User: What is the target, and where does the antibody sit?

Model: It is 50S ribosomal protein L29 from Bdellovibrionota, part of the large ribosomal subunit. The antibody Fv is modelled against a helical stretch near its C-terminus.

User: Here is the target: MEDAKYLSKEDKAKMEALKKELEVLKAEHKDFAKNKGGLTPEQRETWRVNSQRTNQVHIEIKDLRHKNILEAGK

And the starting Fv: VH: EVQLVESGGGLVQPGGSLRLSCAASGFTDNNIIAHWVRQAPGKGLEWVAVIITKYGKTAYADSVKGRFTISADTSKNTAYLQMNSLRAEDTAVYYCARLGSSPDEPRFYWGQGTLVTVSS VL: DIQMTQSPSSLSASVGDRVTITCRASQDIDIDLAWYQQKPGKAPKLLIYSSSNLQSGVPSRFSGSGSGTDFTLTISSLQPEDFATYYCQQDYSAYLTFGQGTKVEIK

What touches what?

Model: Numbering runs sequentially along each chain. Light-chain aspartates pair with target Lys26, Lys62 and Arg65, heavy-chain Lys54 pairs with target Asp63, and other loop residues rest against target Ile59, His66 and Ile69. All structures and binding effects here are computed estimates that experiments would have to confirm.

User: Call the best design so far the template. How does a round with heavy-chain Pro103→Thr + light-chain Asp32→Tyr go?

Model: It underperforms badly in silico. Thr103 loses the proline's contacts with target Asn55 and Ile59. Tyr32 lies against target Lys62 and Arg65 but cannot reproduce the aspartate's salt bridges, and the pose shifts. Either substitution could be responsible.

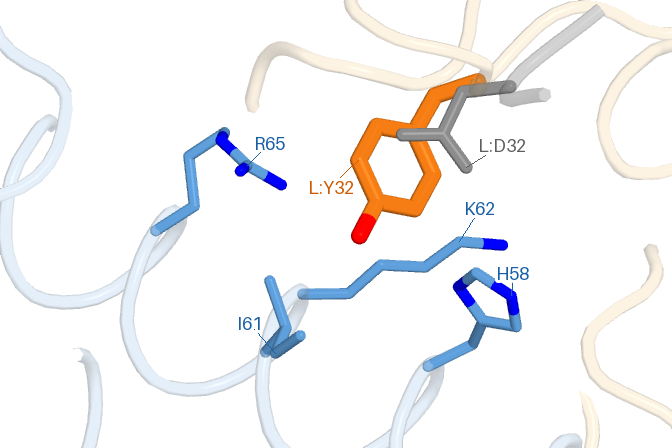
Light-chain Asp32→Tyr near target Lys62 and Arg65, with the old side chain gray, the new one orange and target residues blue. Only one of the repeated predictions is pictured each time, with dashes for its possible hydrogen bonds; some don't hold up in repeat predictions, and the text doesn't count them.

User: What about heavy-chain Ser101→Gln + Pro106→Ser?

Model: This pair outperforms the start in silico and becomes the template. Both positions are in CDR-H3: 101 still only grazes target Ile59, and 106 still rests on it. The contacts do not explain the gain.

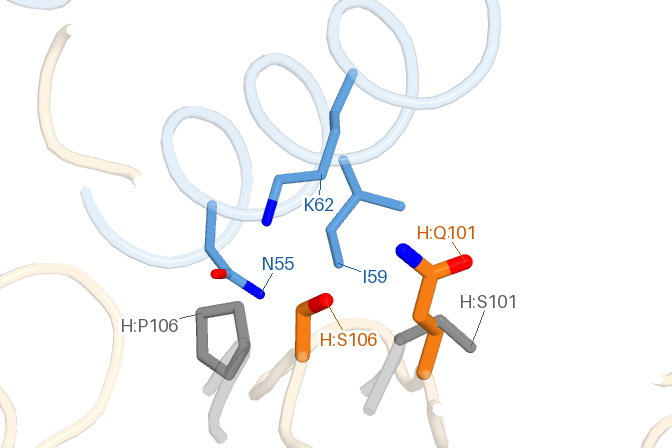
Heavy-chain Ser101→Gln + Pro106→Ser beside target Asn55, Ile59 and Lys62.

User: And heavy-chain Glu105→Tyr + light-chain Ala94→Pro?

Model: The result outperforms the template in silico, so both carry forward. Glu105 had no stable contact, whereas in a shifted pose Tyr105 lies against target Ile59, Lys62 and Asp63, and its backbone hydrogen-bonds to Lys62. Pro94 keeps target His66 and Ile69 but leaves Leu70. Added aromatic packing or a stiffer CDR-L3 could each help.

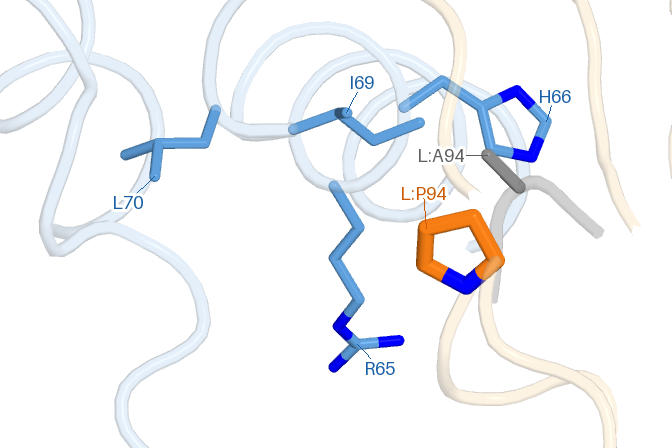
Light-chain Ala94→Pro with target Arg65, His66, Ile69 and Leu70.

User: What does reversing one substitution, heavy-chain Gln101→Ser, do?

Model: It ties in silico, and Gln101 stays. Neither side chain holds a steady target contact. This hints that heavy-chain Ser106 supplied the earlier gain, although the background has since changed.

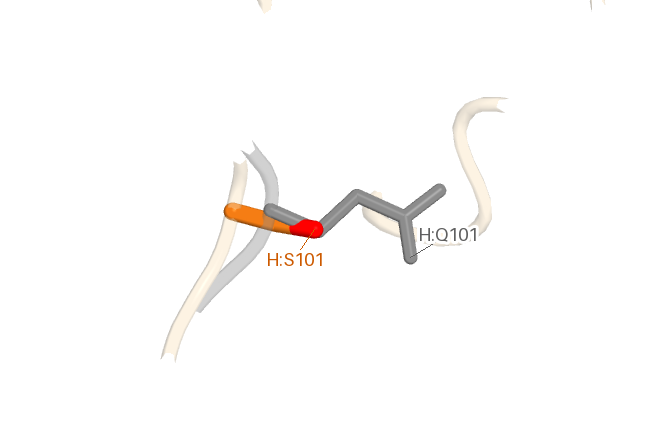
Heavy-chain Gln101→Ser, with no target residue near enough to draw.

User: How does heavy-chain Ile33→Met + light-chain Asp30→Leu fare?

Model: In silico it underperforms and is dropped. Met33 touches target His66 as isoleucine did. Leu30 trades a salt bridge to target Lys26 and a hydrogen bond to His58 for packing on Leu22, His58 and Ile61. Light-chain Asp32 also loses target Arg65. The polar losses may outweigh the packing, though methionine could contribute.

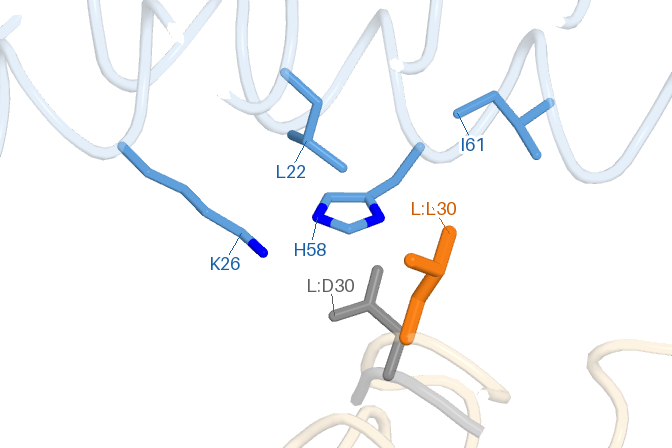
Light-chain Asp30→Leu among target Leu22, Lys26, His58 and Ile61.

User: What happens with heavy-chain Lys57→Leu?

Model: Leucine outperforms lysine in silico and joins the template. The lysine, in CDR-H2, hydrogen-bonded to the target backbone at Lys67 and Ile69. Leucine instead nestles against target Lys67, Leu70, Glu71 and Lys74. The pose shifts, bringing heavy-chain Val50 and Ile52 onto target Leu70 while heavy-chain contacts with His66 are lost. Burying Leu70 in a hydrophobic cluster probably repays the lost bonds.

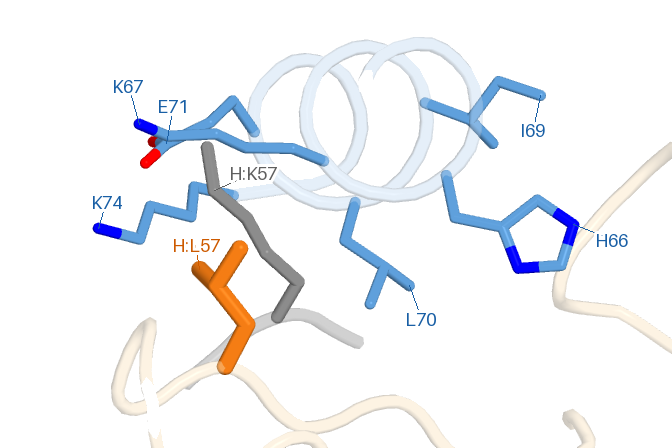
Heavy-chain Lys57→Leu beside target Lys67, Leu70, Glu71 and Lys74.

User: And light-chain Tyr92→Pro?

Model: It underperforms by a wide margin in silico. This CDR-L3 tyrosine lay against target Arg65, with backbone hydrogen bonds to Arg65 and His66. Proline keeps only the His66 bond, and light-chain Asp32 loses its bridge to Arg65. Proline's constrained backbone and missing amide hydrogen may disrupt the fit around that arginine.

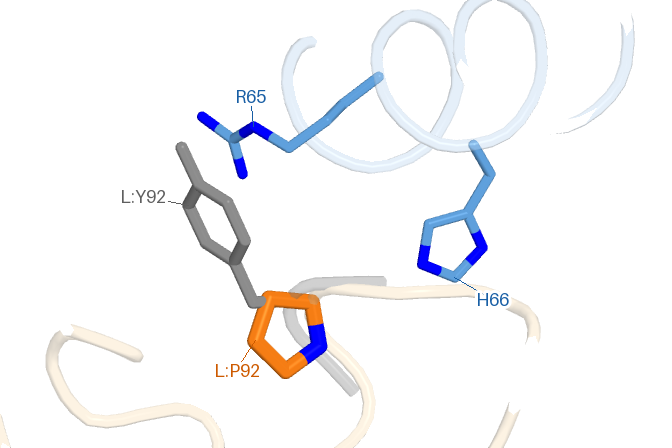
Light-chain Tyr92→Pro next to target Arg65 and His66.

User: How about heavy-chain Tyr55→His?

Model: The two come out level in silico, so tyrosine remains. Histidine preserves the hydrogen bond to target Asp63 and the packing on Asp63 and Lys67. Either polar ring seems adequate.

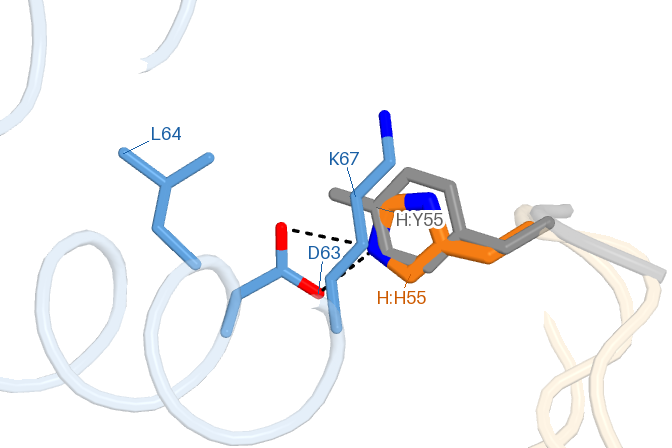
Heavy-chain Tyr55→His near target Asp63, Leu64 and Lys67.

User: What comes of heavy-chain Leu57→Asn + light-chain Tyr92→Arg?

Model: The combination underperforms in silico and is set aside. Asn57 hydrogen-bonds to target Glu71 but packs only against Leu70, which heavy-chain Val50 no longer reaches. Arg92 keeps the backbone bonds while placing positive charge beside target Arg65. Thinner packing and repulsion are both plausible costs.

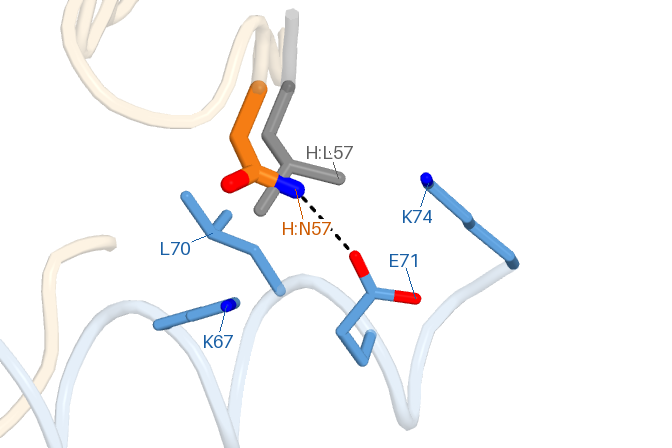
Heavy-chain Leu57→Asn with target Lys67, Leu70, Glu71 and Lys74.

User: And heavy-chain Thr58→Ile + Ala59→Gly?

Model: Performance in silico is essentially unchanged, and neither is kept. Both positions merely brush target Leu70 before and after, so their side chains probably matter little.

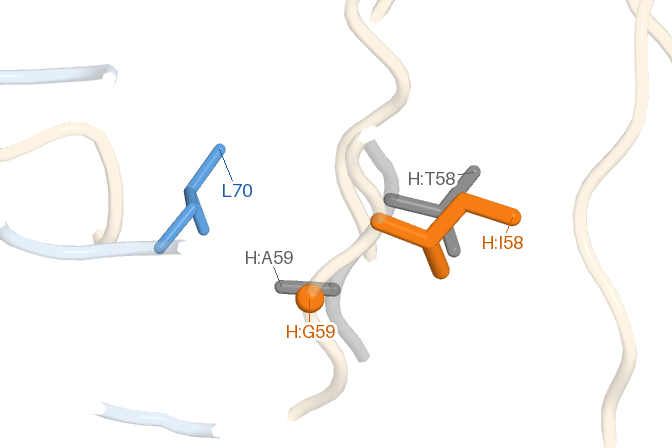
Heavy-chain Thr58→Ile + Ala59→Gly near target Leu70.

User: What does light-chain Asp32→Arg do?

Model: It underperforms sharply in silico. The CDR-L1 aspartate bridged target Lys62 and Arg65 and hydrogen-bonded to His58. Arginine forfeits both bridges and brings like charge near Lys62. The antibody adopts a different pose, with Arg32 bonding to target Asn55. This patch appears to need negative charge, consistent with the earlier tyrosine result.

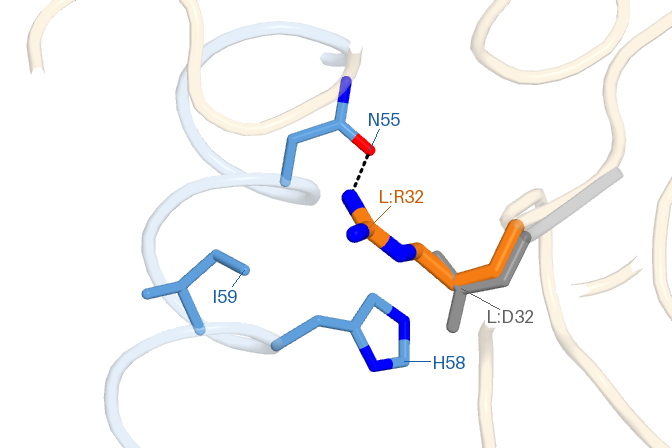
Light-chain Asp32→Arg with target Asn55, His58 and Ile59, the old binder overlaid on the new pose.

User: How does light-chain Tyr92→Glu + Tyr95→Trp compare?

Model: In silico, this variant greatly underperforms the template. Glu92 keeps the backbone bonds and adds a salt bridge to target Arg65. Trp95 retains target Ile69 but loses Leu70, as does heavy-chain Val50. Uncovering Leu70 may be the cost, but losing the ring at 92 could also count.

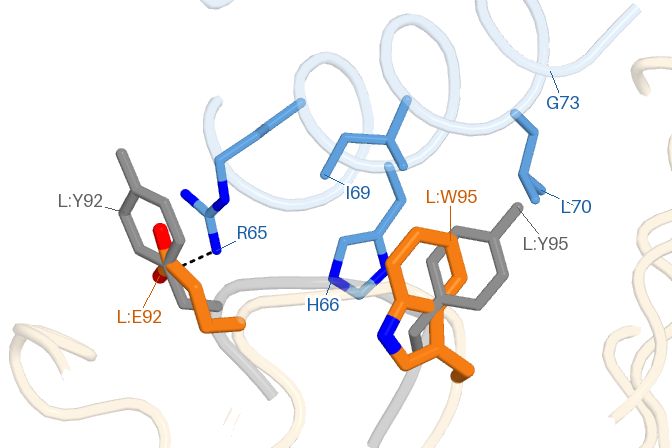
Light-chain Tyr92→Glu + Tyr95→Trp along target Arg65, His66, Ile69 and Leu70.

User: And light-chain Tyr92→Trp?

Model: It matches the template in silico without replacing it. Tryptophan keeps both backbone bonds, still covers target Arg65 and also reaches Ile69. An aromatic face seems to suit the arginine, with no benefit from extra size.

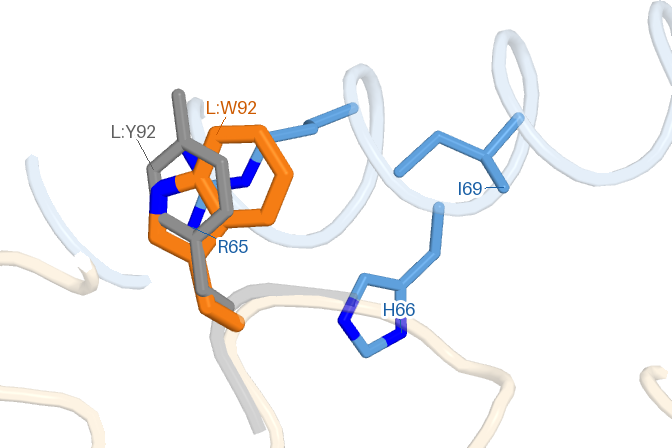
Light-chain Tyr92→Trp beside target Arg65, His66 and Ile69.

User: What about light-chain Asp32→His + Tyr92→Asp?

Model: Together they underperform in silico, leaving the template intact. His32 still touches target Lys62 but gives up both salt bridges and the His58 bond. Asp92 forms its own bridge to target Arg65, which apparently cannot offset removing the acid at 32 and the ring at 92.

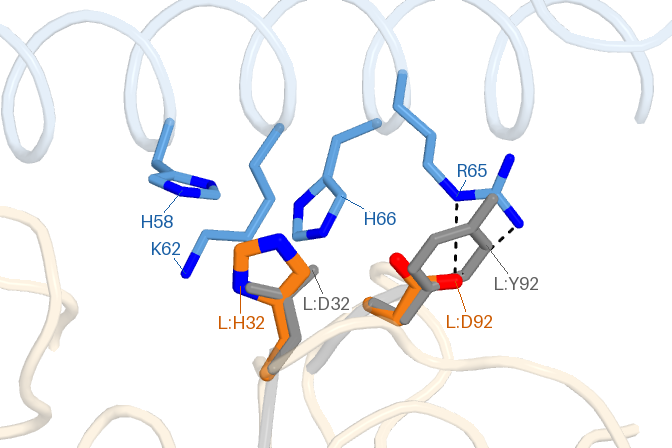
Light-chain Asp32→His + Tyr92→Asp facing target His58, Lys62, Arg65 and His66.

User: How does heavy-chain Thr58→Asn + Tyr105→Met turn out?

Model: It is a draw in silico, so neither carries forward. Position 58 stays at the fringe of target Leu70. In this template Tyr105 only skims target Ile59, and methionine settles against it. The ring's earlier contacts seem dispensable in the present pose.

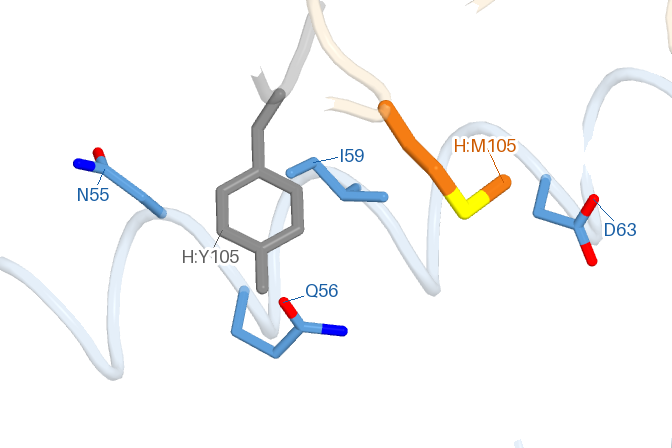
Heavy-chain Tyr105→Met near target Asn55, Gln56, Ile59 and Asp63.

User: And light-chain Asp91→Glu + Ser93→Thr?

Model: The pair performs on a par with the template in silico and is not adopted. Glu91 preserves the salt bridge to target Lys62 and the backbone bond to His66, while Thr93 makes firmer contact with target Ile69. With the charge conserved, the extra length seems tolerated.

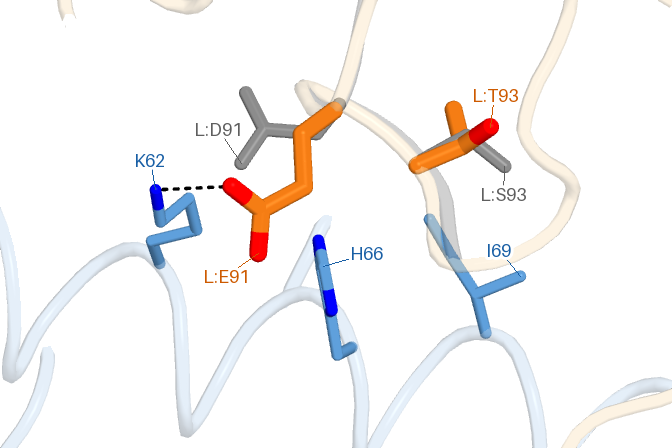
Light-chain Asp91→Glu + Ser93→Thr with target Lys62, His66 and Ile69.

User: Which design is best overall?

Model: The one carrying heavy-chain Lys57→Leu + Ser101→Gln + Glu105→Tyr + Pro106→Ser and light-chain Ala94→Pro. It far outperforms the start in silico, with a confidently predicted interface.

Its sequence is: VH: EVQLVESGGGLVQPGGSLRLSCAASGFTDNNIIAHWVRQAPGKGLEWVAVIITKYGLTAYADSVKGRFTISADTSKNTAYLQMNSLRAEDTAVYYCARLGQSPDYSRFYWGQGTLVTVSS VL: DIQMTQSPSSLSASVGDRVTITCRASQDIDIDLAWYQQKPGKAPKLLIYSSSNLQSGVPSRFSGSGSGTDFTLTISSLQPEDFATYYCQQDYSPYLTFGQGTKVEIK

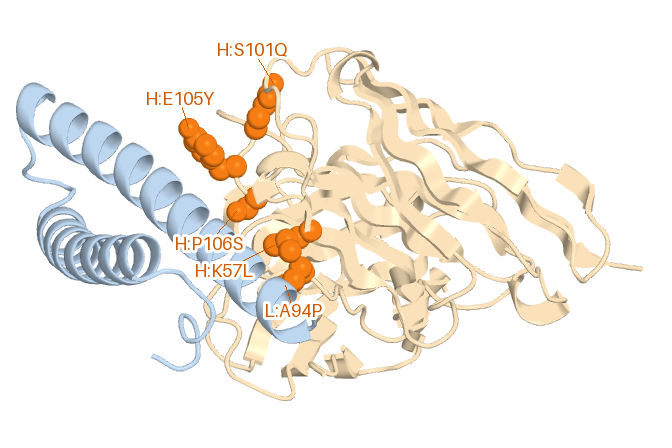
The final complex, with the target pale blue, the binder pale orange and side chains that differ from the start as orange spheres.

User: So what does this target want from a binder?

Model: The predictions favor acids facing target Lys62 and Arg65: aspartate at light-chain 32, and aspartate or glutamate at light-chain 91. Heavy-chain Ser106 adds a hydrogen bond to Lys62. Light-chain 92 does best as tyrosine or tryptophan, covering target Arg65 with its backbone bonded to Arg65 and His66.

Target Ile69 and Leu70 favor hydrophobic cover, from light-chain Pro94 and Tyr95 on both and heavy-chain Val50, Ile52 and Leu57 on Leu70. Target Asp63 is met by heavy-chain Lys54 and a hydrogen-bonding ring at heavy-chain 55. Heavy-chain 58, 59, 101 and 105 look tolerant.

The predictions argue against arginine at light-chain 32 and proline at light-chain 92. With less certainty, since these substitutions came in pairs, they also disfavor neutralizing light-chain Asp30 or Asp32, putting a charge at light-chain 92, and loosening the packing around target Leu70.